Client: My target is phosphopantetheine adenylyltransferase: MKVLYPGSFDPLTLGHLDLIHRASVLYEEVIIAVLENSTKSPTFSVSRRIEQIKESTKELSKIKILSYKGLTVECAKSLDVDFILRGLRAMSDFEYELQIAHTNRSIDKSIETIFLATEARHSFLSSSVVKEVAMFGGNIDHMVPAIVAKDLYKIYKQGDI

My starting design is an 86-residue minibinder: GMSPEEILAEAVRRFGPDDAYVRAVRDAFEAAKEAPDPESPAIKRHLGLVADLGALDLDDVPDPEDRALQRAVFQRLVEWVEEKAQ

Here is the predicted structure of the unmutated complex.
């Protein structure tokens, strides 16, 4: 069985990477799909986000990385995947995630949504929190893969006070 | 509940009029005004796009009030499409 893990990944965090690792144990293939045009002001280009994911997962087998436009369920169908993977954090909005899963299933009943619970140590970890910490000069090495940390330090050291 | 205009105005205030999520929400409401049918592929596609953009932003949005707004907007949009189809 194959699973699609959609997201902005702007940037990829250790929370995302933990879910990717766990999914790679459970499924025959994990397709990491970066949604193009998913945010109003991306920190990283789609191509750079793909590079960051590729480097961070280079030791894993069964990983495919791509970008897409349009509906996630249509992307899933075109790739012949069985499931859409979503992460659930301790503070995540499960009721909203359930509404989204219902909507996706109403579009294509052959595509189901599966949820993996985020590790407790990552429950408050998000791309936005990472960017905020980096913007104020904080250490982010424990929040993101090494390639992402280096990229963010470069961004915020260039013009930061 | 809140009218589509009220919900959209709040979303515009919080995220900006040119935000991809806000544009998707506006397009969904306009499409439902023209041909309100929750079973049509066109309406389902609009709802799917709002869901995708909201869900991806939700993973990266730490502010609980913004997440709550996105949830309320999506729920109201689904309800409004159903109401208009009646």
């Amino acid at each position: 069985m194959k699973v699609l893990y959609p997201g902005s990944f702007d940037p990829l965090t250790l929370g995302h990477l933990d879910l990717i690792h766990r999914a790679s144990v459970l499924y025959e293939e994990v397709i990491i799909a970066v949604l193009e045009n998913s945010t109003k002001s991306p920190t990283f280009s789609v191509s750079r986000r793909i590079e960051q994911i590729k480097e961070s997962t280079k030791e894993l087998s069964k990983i495919k990385i791509l970008s897409y436009k349009g509906l996630t369920v249509e992307c899933a169908k075109s790739l012949d995947v069985d499931f859409i993977l979503r992460g659930l954090r301790a503070m995540s909005d499960f009721e909203y995630e359930l509404q989204i899963a219902h909507t996706n299933r109403s579009i294509d009943k052959s595509i189901e949504t599966i949820f993996l619970a985020t590790e407790a140590r990552h429950s408050f970890l998000s791309s936005s929190v990472v960017k905020e910490v980096a913007m104020f000069g904080g250490n982010i090495d424990h929040m993101v893969p090494a390639i992402v940390a280096k990229d963010l330090y470069k961004i915020y050291k260039q013009g930061d006070i | 509940g809140m009218s589509p205009e009220e919900i959209l105005a709040e979303a515009v205030r919080r995220f900006g009029p040119d935000d991809a999520y806000v544009r998707a929400v506006r397009d969904a409401f306009e499409a439902a005004k023209e041909a309100p049918d929750p079973e049509s592929p066109a309406i389902k596609r609009h709802l799917g796009l709002v869901a995708d953009l909201g869900a991806l932003d939700l993973d990266d949005v730490p502010d609980p009030e913004d997440r709550a707004l996105q949830r309320a907007v999506f729920q109201r949009l689904v309800e409004w499409v159903e109401e208009k189809a009646q």

How does it sit?

Consultant: All structures and outcomes here are computed predictions, not measurements. On the binder's third helix, Arg45 pairs with target Glu74, and Asp52 hydrogen-bonds to target Thr72. The following loop reaches target Arg86, Ser127 and Ser128. On the fourth helix, Arg71 and Phe74 lie against target Tyr96. Each trial changes the best binder so far, the reference, and is compared with it.

Client: What does p.Leu58Gln do?

Consultant: Predicted affinity holds steady, so the reference stays. This loop residue trades packing against target Tyr96 for a backbone hydrogen bond to target Arg89, perhaps an even exchange.

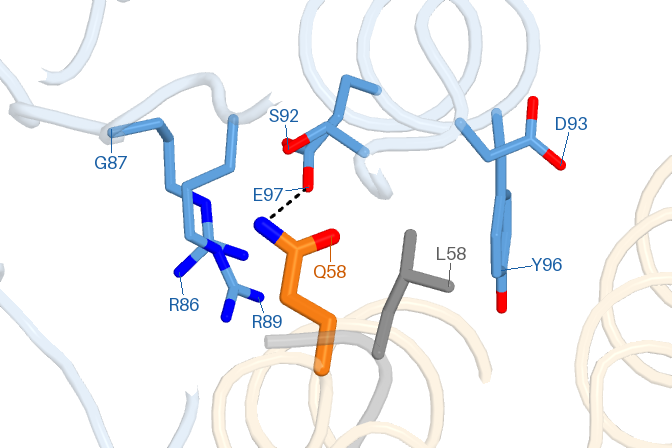
The p.Leu58Gln change, old side chain gray and new orange, with target residues including Arg89 and Tyr96 in blue. Each close-up shows one of several predicted models, with close polar atoms joined by dashes; the discussion ignores those that don't recur across predictions.

Client: And p.Leu49Val?

Consultant: Predicted affinity increases, and the change is kept. In the third helix, leucine only grazes target Leu71, whereas valine nestles against it. The shorter, branched side chain may fit this hydrophobic neighbor better. Binder Tyr21 also gains a hydrogen bond to target Tyr96.

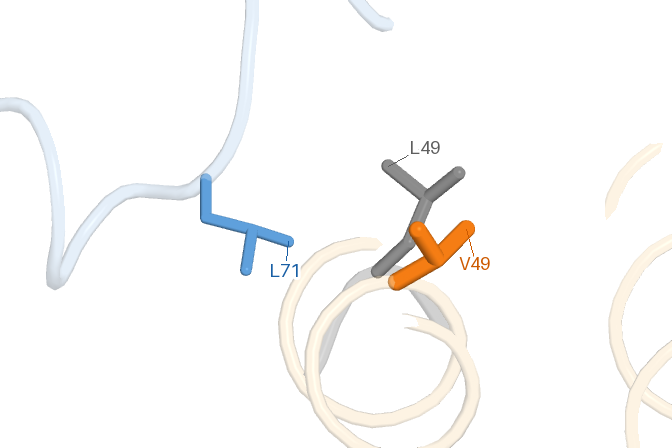
The p.Leu49Val change beside target Leu71.

Client: What about p.Ala31Gln + p.Gly48Ala + p.Leu58Gln?

Consultant: That comes out far behind in the prediction. Binder position 31 stays off the interface, while Ala48 meets target Leu71 more closely than glycine does. Binder Gln58 loses packing with target Tyr96 and Glu97, and binder Asp59 loses its salt bridge to target Arg86. The added methyl at 48 might displace the helix, but its effect is not isolated.

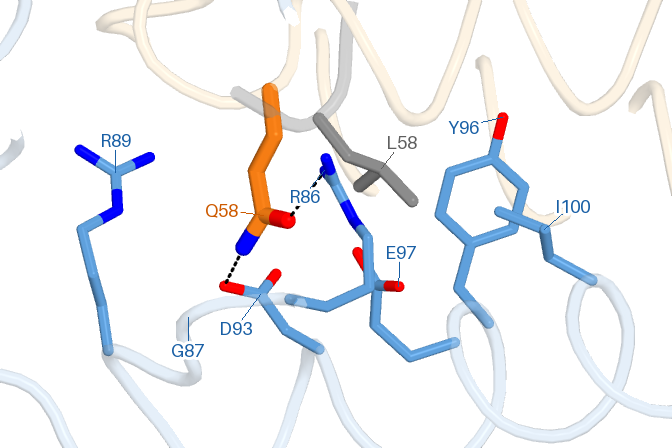
The p.Leu58Gln change near target Arg89, Tyr96 and Glu97.

Client: How does p.Ala20Gly + p.Leu47Pro + p.Asp52Asn fare?

Consultant: It is predicted to impair binding severely, leaving no reliable placement to inspect. In the reference, binder Ala20 touches target Thr39, binder Leu47 skims target Thr103, and binder Asp52 bonds to target Thr72. Glycine and especially proline can destabilize helices, though the lost charge could also matter.

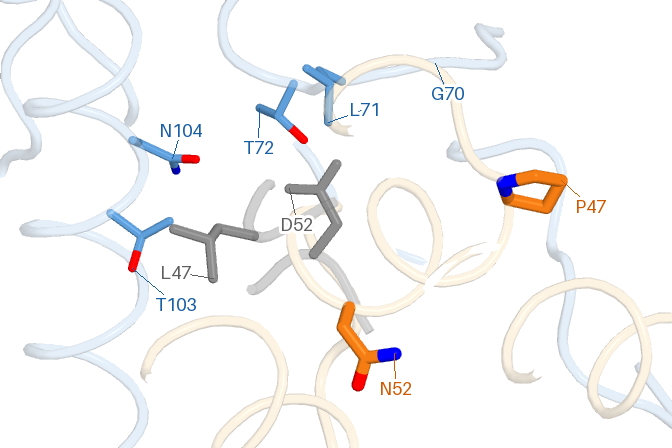
The p.Asp52Asn and p.Leu47Pro changes with target Thr72 and Thr103.

Client: And p.Val61Leu?

Consultant: It comes out ahead in the prediction and becomes the reference. In the loop, valine touches target Met91 and Ser126; leucine keeps Ser126 and exchanges Met91 for target Arg89 and Phe124. Its longer hydrophobic reach probably suits that patch. Binder Gln70 also gains a hydrogen bond to target Tyr96.

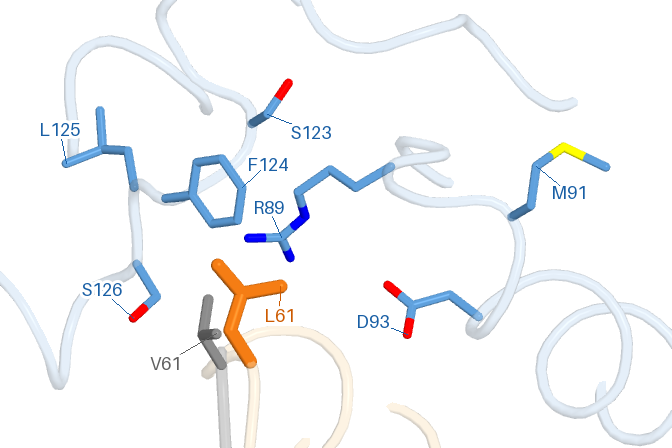
The p.Val61Leu change among target Arg89, Met91, Phe124 and Ser126.

Client: What happens with p.Leu61His + p.Gln70Tyr + p.Arg71Val?

Consultant: Predicted affinity decreases. The more polar histidine loses leucine's loop contacts. On the fourth helix, Tyr70 and Val71 still touch the target but give up, respectively, the hydrogen bond to its Tyr96 and the salt bridge to its Glu95. Any of these losses could contribute.

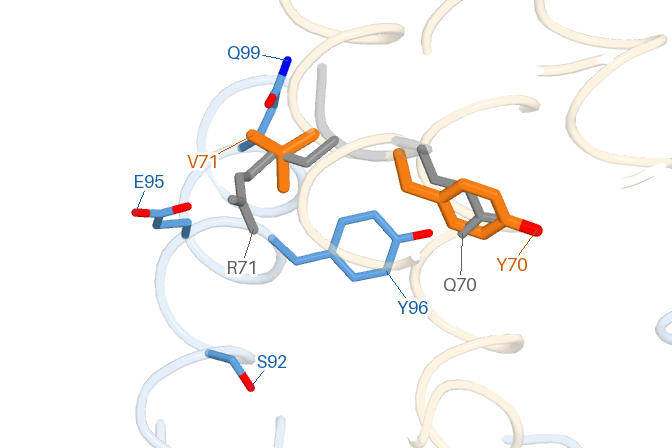
The p.Arg71Val and p.Gln70Tyr changes beside target Glu95 and Tyr96.

Client: What about p.Gln75Arg?

Consultant: The prediction is essentially level, so it is not adopted. On the fourth helix, glutamine only brushes target Gln99, while arginine forms a salt bridge with target Glu95. Competition from water may leave that pair worth little.

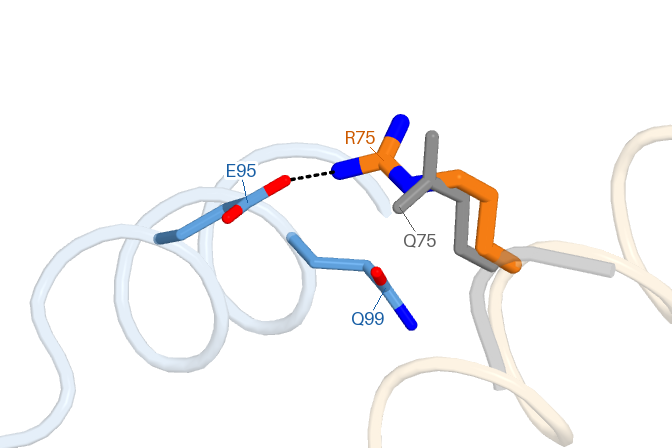
The p.Gln75Arg change near target Glu95 and Gln99.

Client: And p.Ala31Gln + p.Leu58Gln + p.Gln75Arg?

Consultant: Predicted binding is about the same, and the reference stands. Binder Gln31 makes no lasting contact. Binder Gln58 keeps target Tyr96 but loses Arg89 and Glu97, while binder Arg75 bonds with target Glu95 and Gln99. Tolerance of the first two changes here casts more suspicion on p.Gly48Ala in the earlier trial.

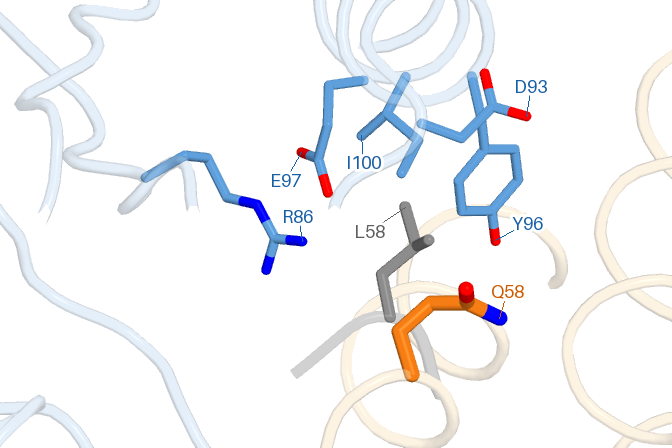
The p.Leu58Gln change near target Tyr96 and Glu97.

Client: How about p.Asp52Asn + p.Gln70Met + p.Arg71Met?

Consultant: Predicted affinity decreases sharply. Binder Asn52 still hydrogen-bonds to target Thr72. The methionines preserve packing but lose the polar bonds to target Tyr96 and Glu95, and binder Asp60 loses its hydrogen bonds to target Ser128. Packing alone seems a poor substitute, though no single change can be blamed.

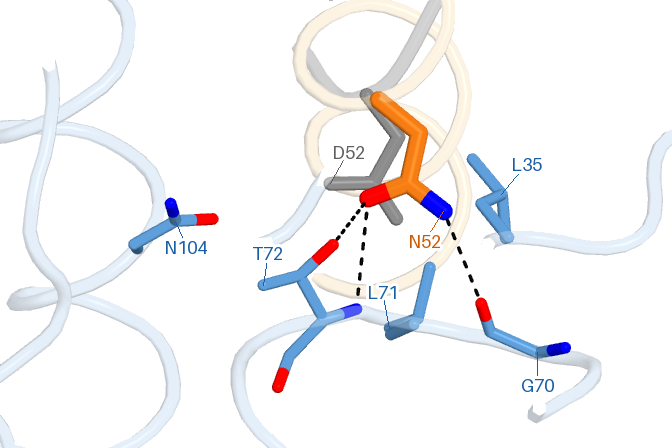
The p.Asp52Asn change beside target Gly70, Leu71 and Thr72.

Client: What does p.Val78Asp do?

Consultant: It falls far behind in the prediction. This fourth-helix valine has no stable target contact, and aspartate scarcely reaches target Gln99, so local contacts explain little. A charge here may disturb the binder's own packing, which would fit binder Tyr21 and Leu58 losing interactions with target Tyr96.

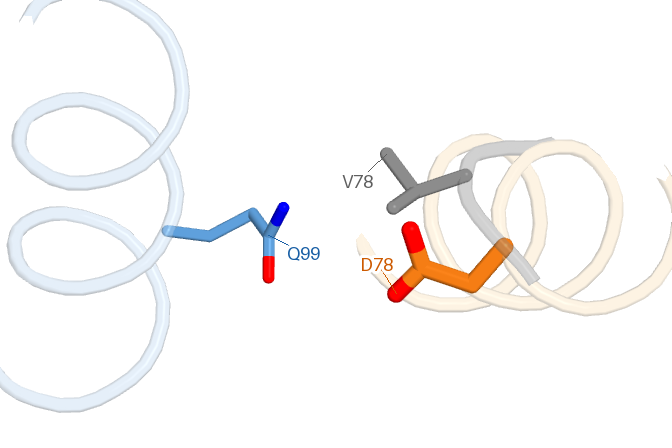
The p.Val78Asp change near target Gln99.

Client: And p.His46Phe + p.Leu58Gln + p.Gln75Arg?

Consultant: Together they are predicted to improve binding, and all three enter the reference. The binder shifts: its Gln58 leaves target Arg89, Tyr96 and Glu97 for Met91 and Ser128, and its Arg75 hydrogen-bonds to target Gln99. Binder Leu47 now rests on target Thr103 and Ile107, and the backbone of binder Gly54 bonds to target Tyr96.

Neither histidine nor phenylalanine at third-helix position 46 holds a target contact. Since the other two changes make little difference in earlier trials without it, phenylalanine may reseat the helix through internal packing, but it is never tried alone.

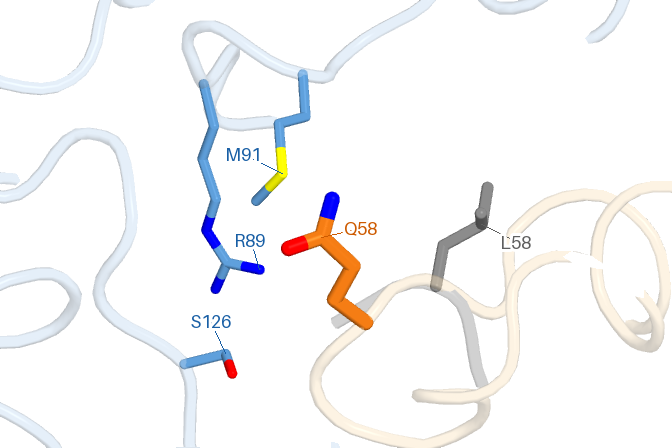
The p.Leu58Gln change near target Arg89, Met91 and Ser126, with the old binder overlaid on the new pose.

Client: What about p.Gly54Ala?

Consultant: Predicted affinity decreases. Alanine touches target Tyr96 and Ile100, but glycine's backbone hydrogen bond to that tyrosine disappears. The methyl probably keeps the third helix from approaching closely enough.

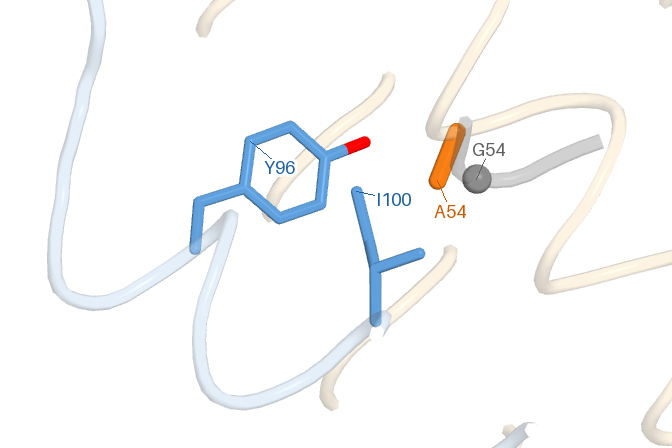
The p.Gly54Ala change beside target Tyr96 and Ile100.

Client: How does p.Asp19Trp + p.Ala51Tyr + p.Gln58Asp fare?

Consultant: It roughly ties in the prediction and is not kept. Binder Trp19, in a loop, touches target Lys40 just as aspartate does. Binder Tyr51 swaps target Thr103 for Thr72, Ile100 and Asn104. Binder Asp58 trades target Met91 for a salt bridge with target Arg89. The added bulk and charge pairing bring no evident net gain.

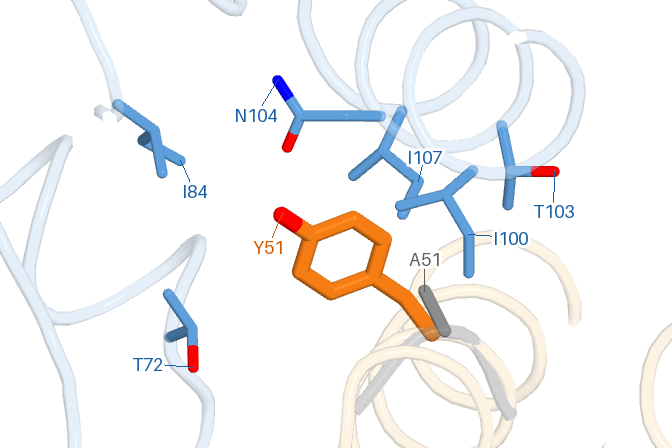
The p.Ala51Tyr change among target Thr72, Ile100, Thr103 and Asn104.

Client: And p.Arg71Asp + p.Phe74Tyr + p.Arg75Tyr?

Consultant: Predicted affinity decreases steeply, with no trustworthy arrangement of the complex. Judging from the reference, binder Asp71 would face a like charge at target Asp93, binder Tyr74 would push a hydroxyl into the patch around target Tyr96 and Ile100, and binder Tyr75 could forfeit the bond to target Gln99. These possibilities cannot be separated.

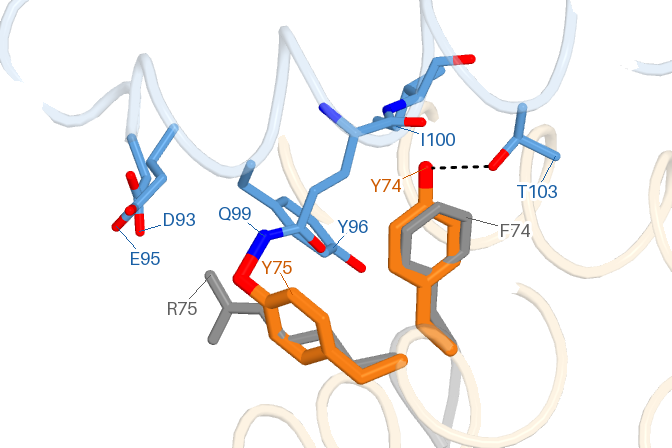
The p.Phe74Tyr and p.Arg75Tyr changes with target Tyr96, Gln99 and Ile100.

Client: What happens with p.Phe15Ser + p.Tyr21His + p.Arg71Tyr?

Consultant: That comes out behind in the prediction. On the binder's first two helices, Ser15 loses a backbone hydrogen bond to target Lys40, and His21 loses packing with target Ser38. Binder Tyr71 retains target Tyr96 but, being uncharged, cannot form the salt bridge to target Asp93. Each loss is a plausible contributor.

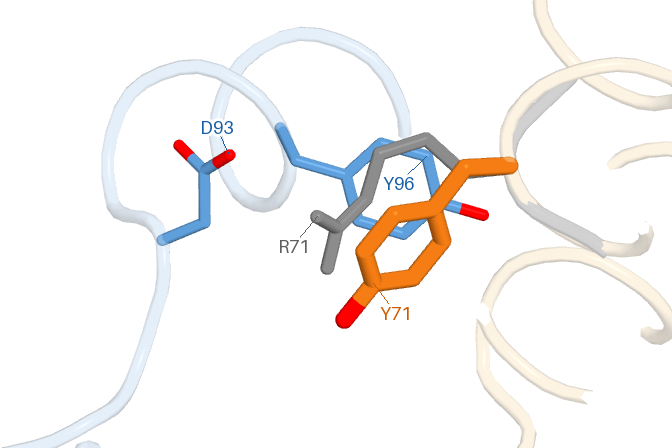
The p.Arg71Tyr change beside target Asp93 and Tyr96.

Client: And p.Asp19Glu + p.Ala51Gly + p.Ala55Ser?

Consultant: This set is predicted to impair binding greatly. Binder Glu19 leaves target Lys40, and binder Gly51 loses target Thr103. Binder Ser55 bonds to target Glu97 as well as Arg86, but the binder shifts, losing its Leu47 packing and Gly54 hydrogen bond. A flexible glycine and a new hydroxyl may together unseat the third helix.

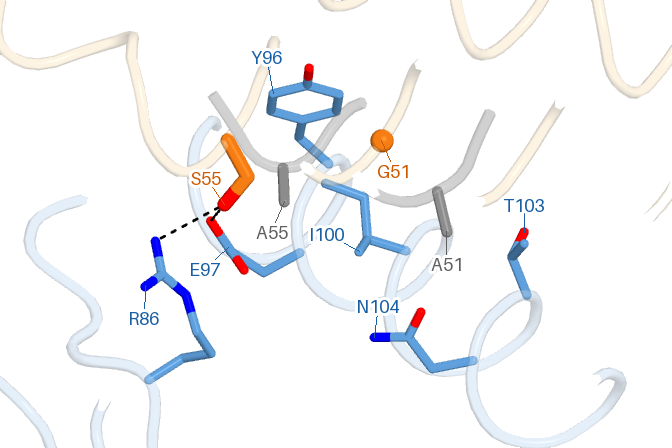
The p.Ala55Ser and p.Ala51Gly changes near target Arg86, Glu97 and Thr103.

Client: Which design is best overall?

Consultant: The one carrying p.His46Phe + p.Leu49Val + p.Leu58Gln + p.Val61Leu + p.Gln75Arg. It comes out far ahead of the start in the prediction, with a confidently modelled interface. Its sequence is: GMSPEEILAEAVRRFGPDDAYVRAVRDAFEAAKEAPDPESPAIKRFLGVVADLGALDQDDLPDPEDRALQRAVFRRLVEWVEEKAQ

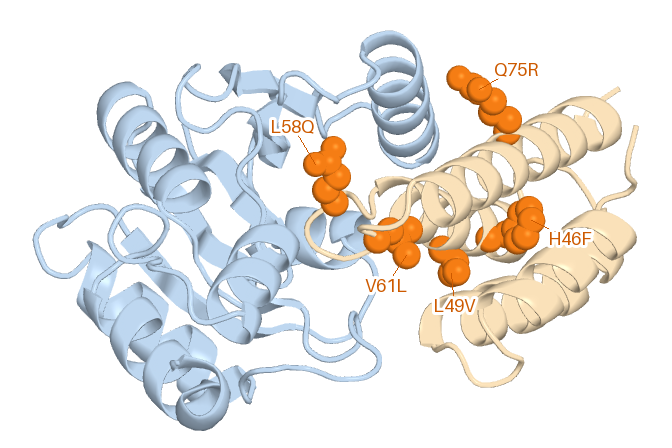
The final complex, target pale blue and binder pale orange, with side chains that differ from the start as orange spheres.

Client: What does this target want from a binder?

Consultant: The predictions favor a closely seated third helix: compact, hydrophobic Val49 against target Leu71, Leu47 against target Thr103 and Ile107, Asp52 bonding to target Thr72, and glycine at 54 beside target Tyr96. Binder Phe46 is favored in company with Gln58 and Arg75.

In the loop, they favor leucine at 61, although it is not among the final pose's main contacts, while acidic Asp59 pairs with target Arg89. On the fourth helix, aromatic Phe74 covers the patch around target Tyr96, and positive Arg71 meets target Asp93.

They disfavor alanine at binder position 54 and aspartate at 78. Every combination replacing binder Asp52 or Arg71, or putting glycine or proline into a helix, also falls behind, as does the one with alanine at 48, though none of those effects is isolated.